The target is the RecQ-mediated genome instability protein 1 C-terminal OB-fold domain-containing protein of Amphimedon queenslandica.

Target sequence: MLISINELKSLLRTHKAPPTVYVKATILRLNGSLSPDRGVWYLQVTIADGTGEMPAVLGNAPLEILIGINARGFYSVPRTQGEEGLRKCKEILSRLHCVMELTITNEPTITRLLDV

Starting minibinder sequence: MSEELKKLRKMFFKARMELDGLKSDFRKAKREAVQIVRESAGDEKADRLEEILQKAYIAFSNFIAKVNDDVFGTFDDLFEELLKQ

The two are predicted to dock like this:
Amino acid sequence: MLISINELKSLLRTHKAPPTVYVKATILRLNGSLSPDRGVWYLQVTIADGTGEMPAVLGNAPLEILIGINARGFYSVPRTQGEEGLRKCKEILSRLHCVMELTITNEPTITRLLDV
Amino acid sequence: MSEELKKLRKMFFKARMELDGLKSDFRKAKREAVQIVRESAGDEKADRLEEILQKAYIAFSNFIAKVNDDVFGTFDDLFEELLKQ
Repeated sequence: MLISINELKSLLRTHKAPPTVYVKATILRLNGSLSPDRGVWYLQVTIADGTGEMPAVLGNAPLEILIGINARGFYSVPRTQGEEGLRKCKEILSRLHCVMELTITNEPTITRLLDV
Repeated sequence: MSEELKKLRKMFFKARMELDGLKSDFRKAKREAVQIVRESAGDEKADRLEEILQKAYIAFSNFIAKVNDDVFGTFDDLFEELLKQ
């Protein structure tokens, strides 16, 4: 179900959001640093479209693809390789405008980035 | 000597993972505190607390990443160089 952020926020307020929704959005800001977190990638972000903005979590699967290094191995690769992976990821995120799969569980989590 | 360096590198790796884990601990503590305030004092005060603690989390997350990069990352580069020889 592809919806606007404003519609999603309304569904969340009324507890009517389905388990999975899709929004076409940008990453307005990163809320913290991009680093491993107990063996998984986890990054809080603010996503936005023309109807509003909302907090979300950028999940392990899309981050692993963008960084090119799994979180469990991040500290085991040469430091320069790790730094380059993070730099490339942040660069892509800064210009990203795509359909995002959001899983609505504990907190809205981006589980896939489509057509990137 | 090489085995001693590998053991020391492992100790630092474990420290880095524990440091990252503090971010998760902070998030859990924030979530629990906000819920307590929401239940005892209402949504407006809970939302205000969440805003304050979120700013603190962002600062903490950036601090943790900087320590991992500047201190432990530098040591790991040294370990990698020494183990090549």

All structures and binding effects here are predicted by computation, and none is an experimental finding.

What does I58V/D69E, in the binder's second helix, do to the starting design?

Result: The pair is predicted to be harmless, with no clear gain, and is not kept. V58 still rests against target N31. E69 loses the aspartate's salt bridge to target R79, but keeps the backbone hydrogen bond and stays near the like-charged target E83. A new backbone hydrogen bond from binder G73 to R79 may compensate.

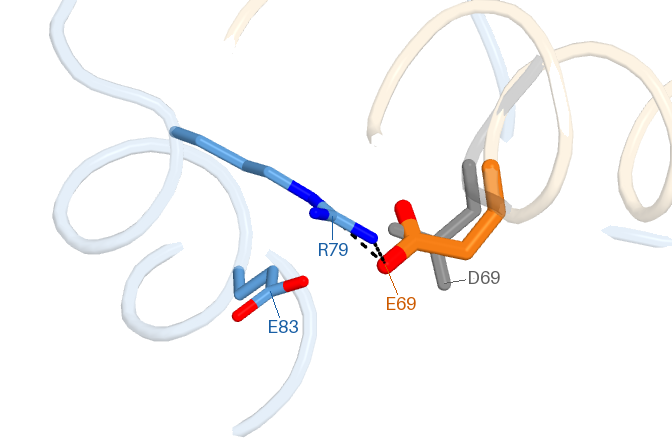
D69E beside target R79 and E83, with the old side chain gray, the new one orange and target residues blue. Here and below, any dashes link polar atoms that lie close in one sampled model; a bond that most other predictions lack is treated as absent in the text.

What happens when K28E reverses a charge on the first helix?

Result: The variant is a better predicted binder and becomes the current lead. Neither lysine nor glutamate touches the target steadily, so contacts do not explain the gain. A more negative binder might suit a site bearing target R38, R72 and R79.

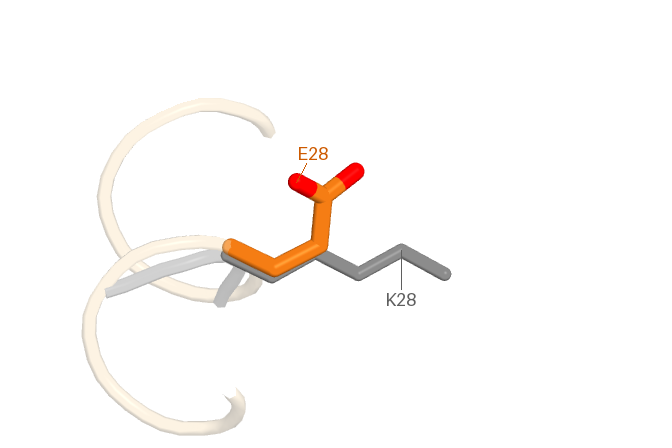
K28E, with no target residue near enough to draw.

How does the current lead, carrying K28E, respond to I58L/D76M on the second helix?

Result: The modelled interface deteriorates sharply, and the binder cannot be placed reliably. In the current lead, I58 lies against target N31 and D76 has no steady partner. Leucine's different branching may fit poorly where isoleucine and valine both sit, but the methionine could also be responsible.

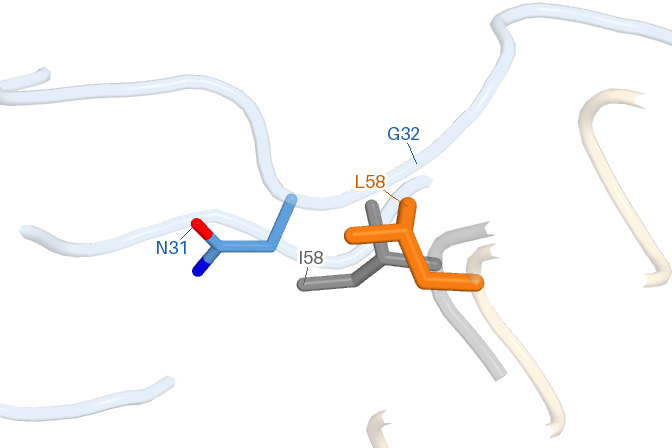
I58L near target N31 and G32.

What about K23T/N62L, with one replacement on each helix?

Result: This is a poorer predicted binder. K23 hydrogen-bonds to target S35 and the P36 backbone and leans on D37; the shorter threonine loses all of this. L62 trades asparagine's hydrogen bond to the target S33 backbone for packing on that residue. Lost polar contacts plausibly account for the decline, though neither replacement is isolated.

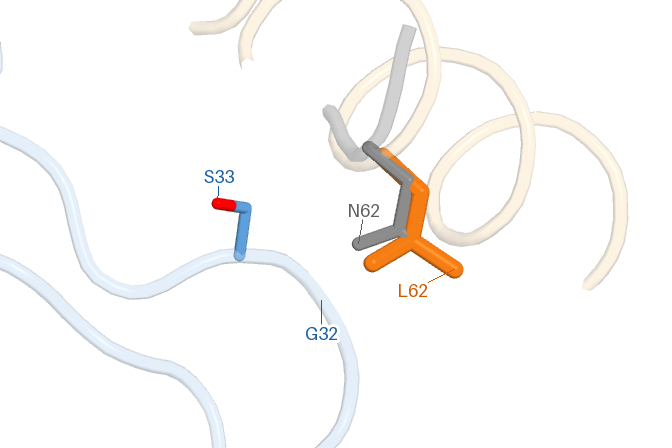
N62L beside target G32 and S33.

Does lengthening an acid on the second helix, D77E, matter?

Result: It is predicted to impair binding. Glutamate keeps the salt bridge to target R79 but lacks aspartate's packing against it, and binder K23 stops packing on target D37. These modest changes explain little, though they suggest that side-chain length matters as well as charge.

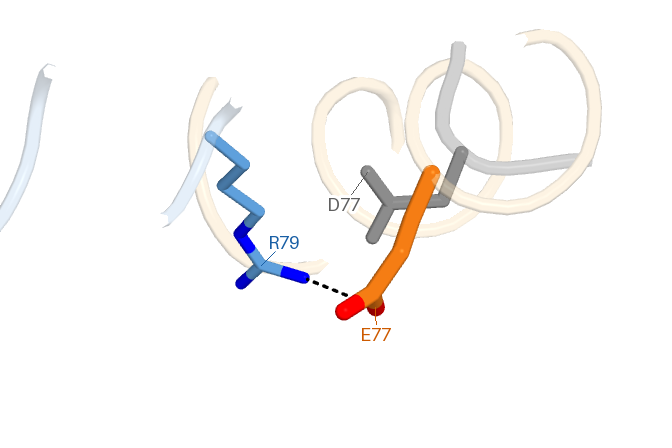
D77E beside target R79.

What follows from S61P in the second helix?

Result: The replacement is predicted to be very harmful, leaving no trustworthy bound arrangement. S61 engages target S33 through hydrogen bonds involving both backbone and side chain. Proline has neither a hydroxyl nor a backbone NH and tends to bend helices, so it probably disrupts this close fit.

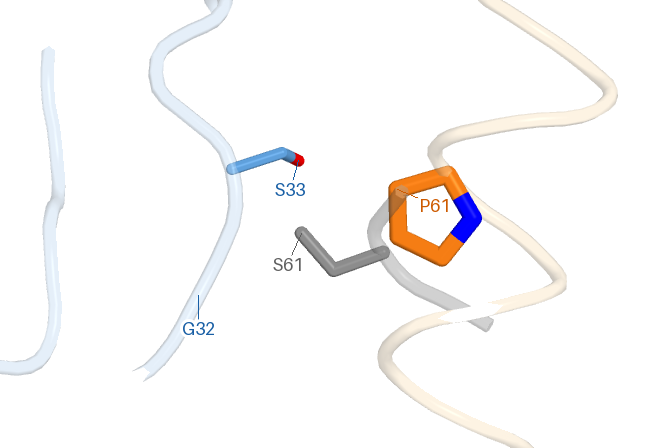
S61P beside target G32 and S33.

How does D20N, an acid-to-amide swap on the first helix, fare?

Result: Predicted binding falls steeply, and the binder's position becomes uncertain. D20 nestles against target P36 and Y75 and hydrogen-bonds to Y75. Asparagine is nearly the same size, which suggests that the charged carboxylate, a strong hydrogen-bond acceptor, is what matters.

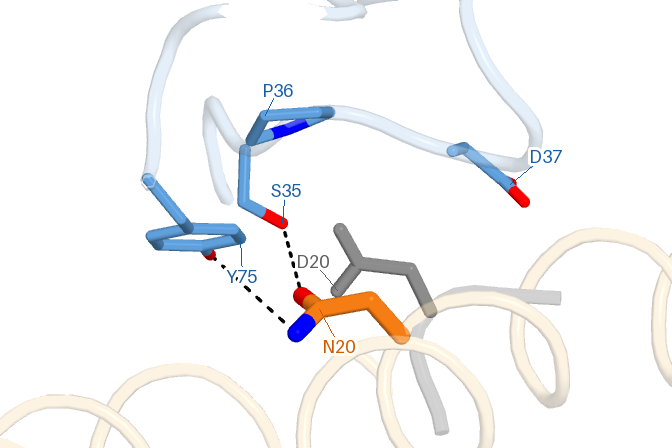
D20N among target S35, P36, D37 and Y75.

What is the effect of D20K on the first helix together with A65Q on the second?

Result: D20K/A65Q is a far poorer predicted binder, with no dependable docking. Lysine puts a long, positive side chain where the carboxylate meets target Y75. A65 only grazes target S33 and S35, and glutamine might crowd them, but losing D20 could be enough by itself.

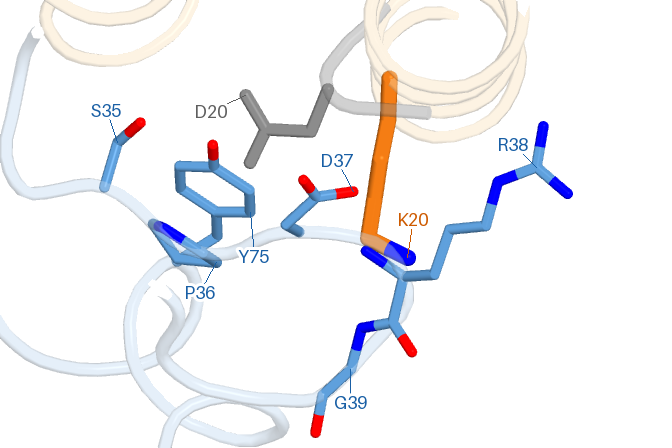
D20K laid onto the earlier design's pose, near target S35, P36, D37, R38, G39 and Y75.

What does S61D/A65G do on the second helix?

Result: The modelled interface deteriorates badly, and no clear binding mode emerges. Aspartate brings bulk and charge to the serine's hydrogen-bonding site at target S33. Glycine removes a light touch on target S33 and S35 and may loosen the helix. Either could contribute, although the S61P outcome also points to a need for serine.

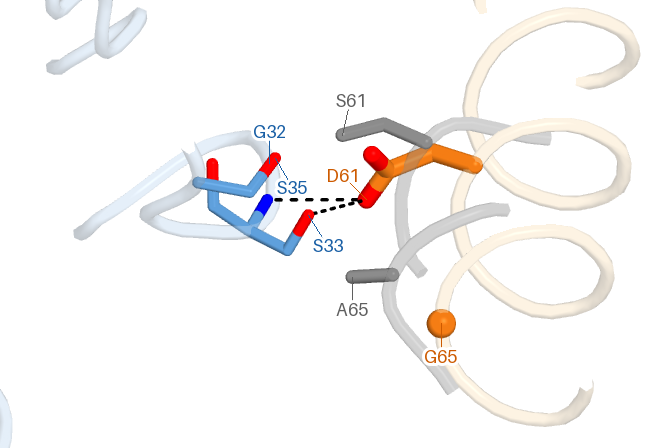
S61D and A65G near target G32, S33 and S35.

How does arginine behave on the second helix in N68R?

Result: It is predicted to impair binding severely, and the complex is no longer modelled with confidence. N68 both hydrogen-bonds to target Y75 and lies against it. The much longer, charged arginine probably cannot reproduce that short-range fit.

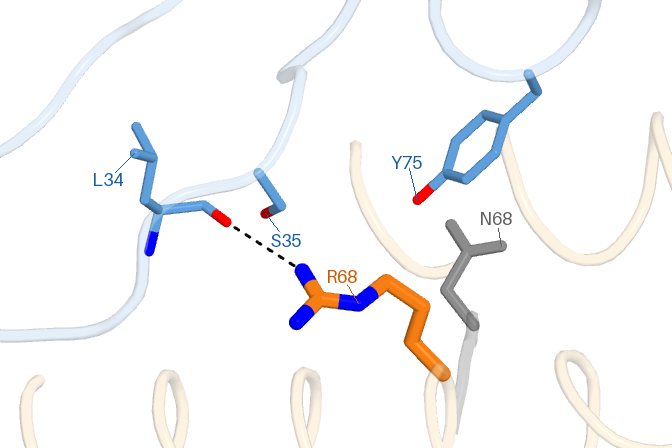
N68R near target L34, S35 and Y75.

What happens with Q54V/D69E, both on the second helix?

Result: The pair is predicted to be strongly harmful, with the binder's placement left unresolved. Valine cannot make the hydrogen bond that Q54 forms with target Q44, and D69E alters the acid paired with target R79. Since D69E is tolerated alongside I58V, suspicion falls on Q54V, though it is not tested alone.

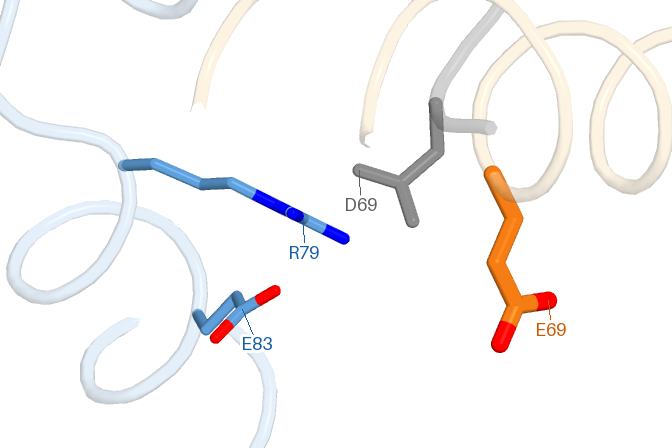
D69E beside target R79 and E83.

What does histidine do on the first helix in D20H?

Result: The variant is a much poorer predicted binder and has no reliable pose. Histidine can form hydrogen bonds, but it is bulkier than aspartate and lacks its negative charge. This supports the inference that the spot by target P36 and Y75 favors a compact acid.

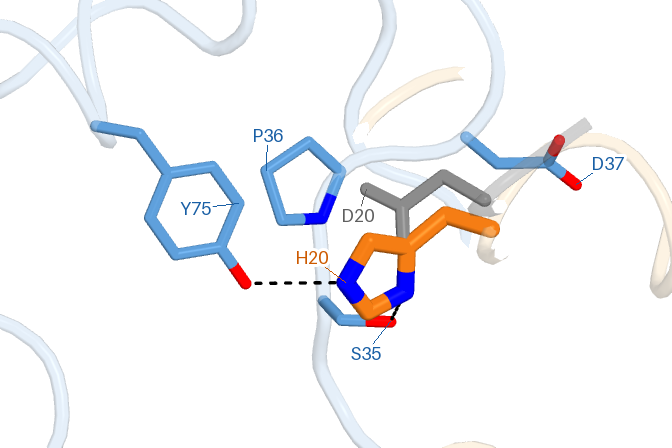
D20H among target S35, P36, D37 and Y75.

How does the current lead take K14E on the first helix with N62H on the second?

Result: The modelled interface improves, and K14E/N62H joins K28E in the current lead. H62 gives up asparagine's hydrogen bond to the target S33 backbone and packs against G32 and S33, while binder K23 loses its packing on target D37. Position 14 has no steady target contact before or after. The ring may cover this loop well, or the charge reversal may help, as with K28E; the two cannot be separated.

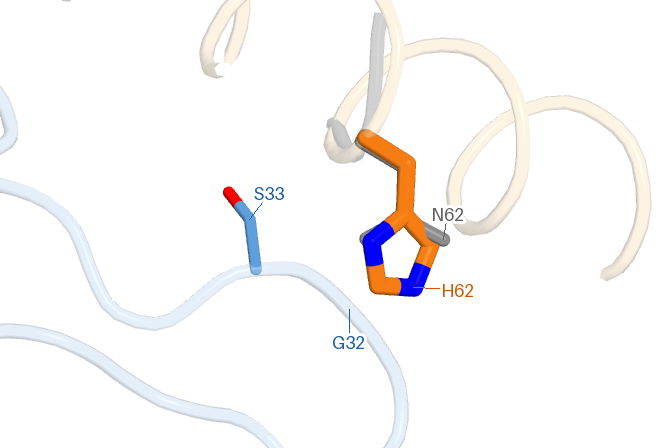
N62H beside target G32 and S33.

What does D25N/Q54N, one replacement per helix, do to this lead?

Result: It is predicted to impair binding greatly. The salt bridge from D25 to target R38 becomes just a hydrogen bond, and the shorter N54 no longer reaches target Q44. Binder S61 also loses a hydrogen bond to target S33, and H62 its packing on G32, although K23 regains its packing on D37. Weakening both helices' anchors may shift the whole binder.

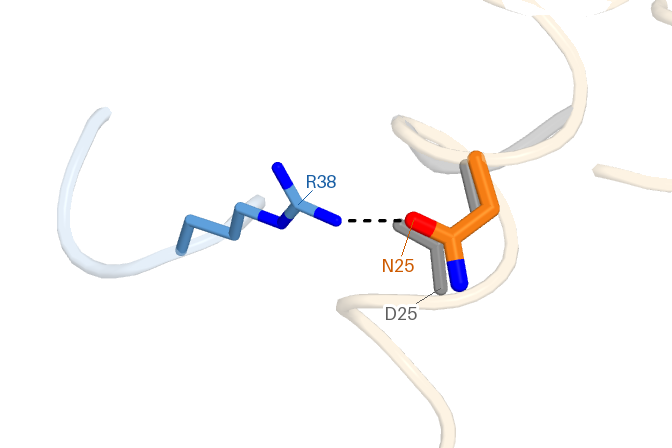
D25N beside target R38.

What is the effect of D70H on the second helix?

Result: Predicted binding is about unchanged, and the current lead stands. Aspartate and histidine each only brush target R79, so this peripheral position probably contributes little.

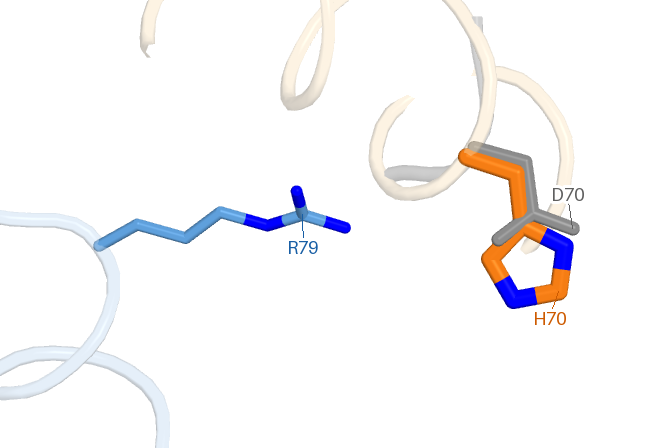
D70H near target R79.

What comes of changing an aromatic residue on each helix with F13Y/Y57R?

Result: The modelled interface deteriorates drastically, with no convincing placement. F13 rests on target Y75, and Y57 on target Q44. Tyrosine adds a polar hydroxyl to the former contact, while arginine swaps a flat ring for a flexible, charged chain at the latter. Either might spoil the packing.

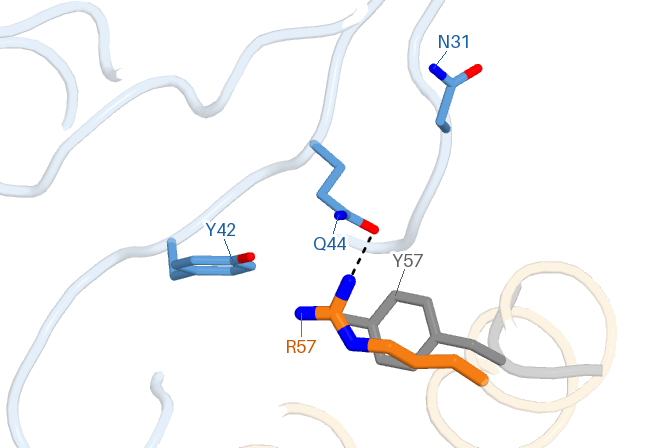
Y57R near target N31, Y42 and Q44.

How does D20Q/R27H on the first helix fare?

Result: This is a far poorer predicted binder, whose bound position is unclear. Glutamine removes the carboxylate facing target Y75. R27 forms a salt bridge with target D37 and both hydrogen-bonds to and packs on Y42, a span that the shorter, mostly neutral histidine is unlikely to cover. Its share of the loss is unknown, since every variant lacking D20 does badly.

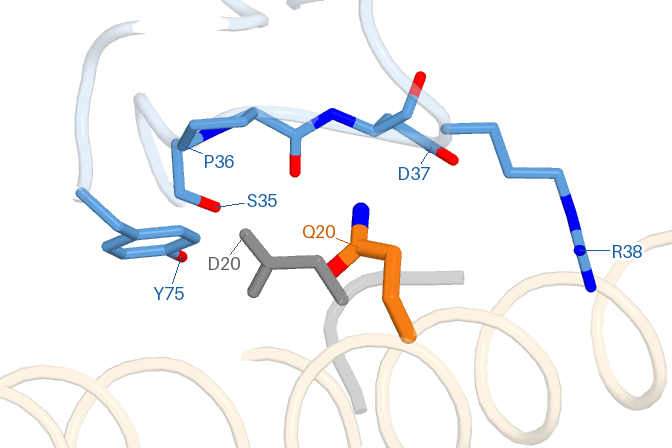
D20Q laid onto the earlier design's pose, near target S35, P36, D37, R38 and Y75.

The best design overall carries K14E/K28E/N62H. It is a far better predicted binder than the start, and its interface is modelled with confidence.

Final sequence: MSEELKKLRKMFFEARMELDGLKSDFREAKREAVQIVRESAGDEKADRLEEILQKAYIAFSHFIAKVNDDVFGTFDDLFEELLKQ

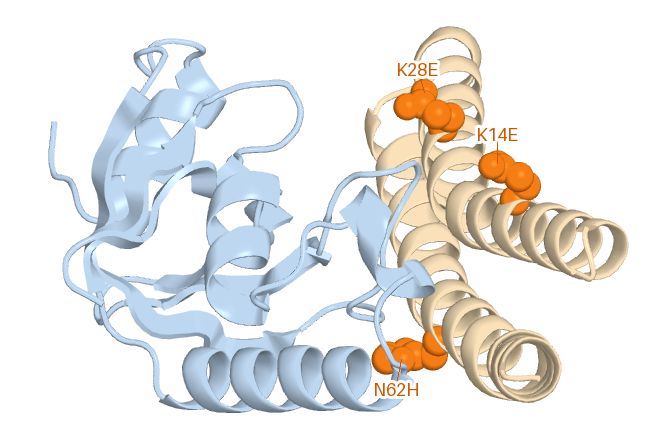
The whole final complex, with the target pale blue, the binder pale orange and side chains that differ from the start as orange spheres.

The predictions favor a binder that surrounds target Y75 and follows the target loop from N31 to R38. At Y75, they favor aspartate at binder position 20 and asparagine at 68, with packing from F13, R16 and M17. Along the loop, they favor serine at 61 against target S33, a β-branched hydrophobic residue at 58 against N31, and a long lysine at 23 reaching S35 and P36. Histidine at 62 and glutamate at the non-contacting position 14 are favored as a pair, and glutamate at 28 on its own.

The preferred design also matches charges, with binder D25 at target R38, R27 at D37, and D69 and D77 at R79, while binder Q54 and Y57 meet target Q44. Apart from D77, the evidence for these comes from paired replacements. Positions 69 and 70 appear more forgiving. The predictions argue against replacing D20, putting proline or an acid at 61, lengthening the side chains at 68 or 77, or shortening those that reach the target from 23, 27 and 54.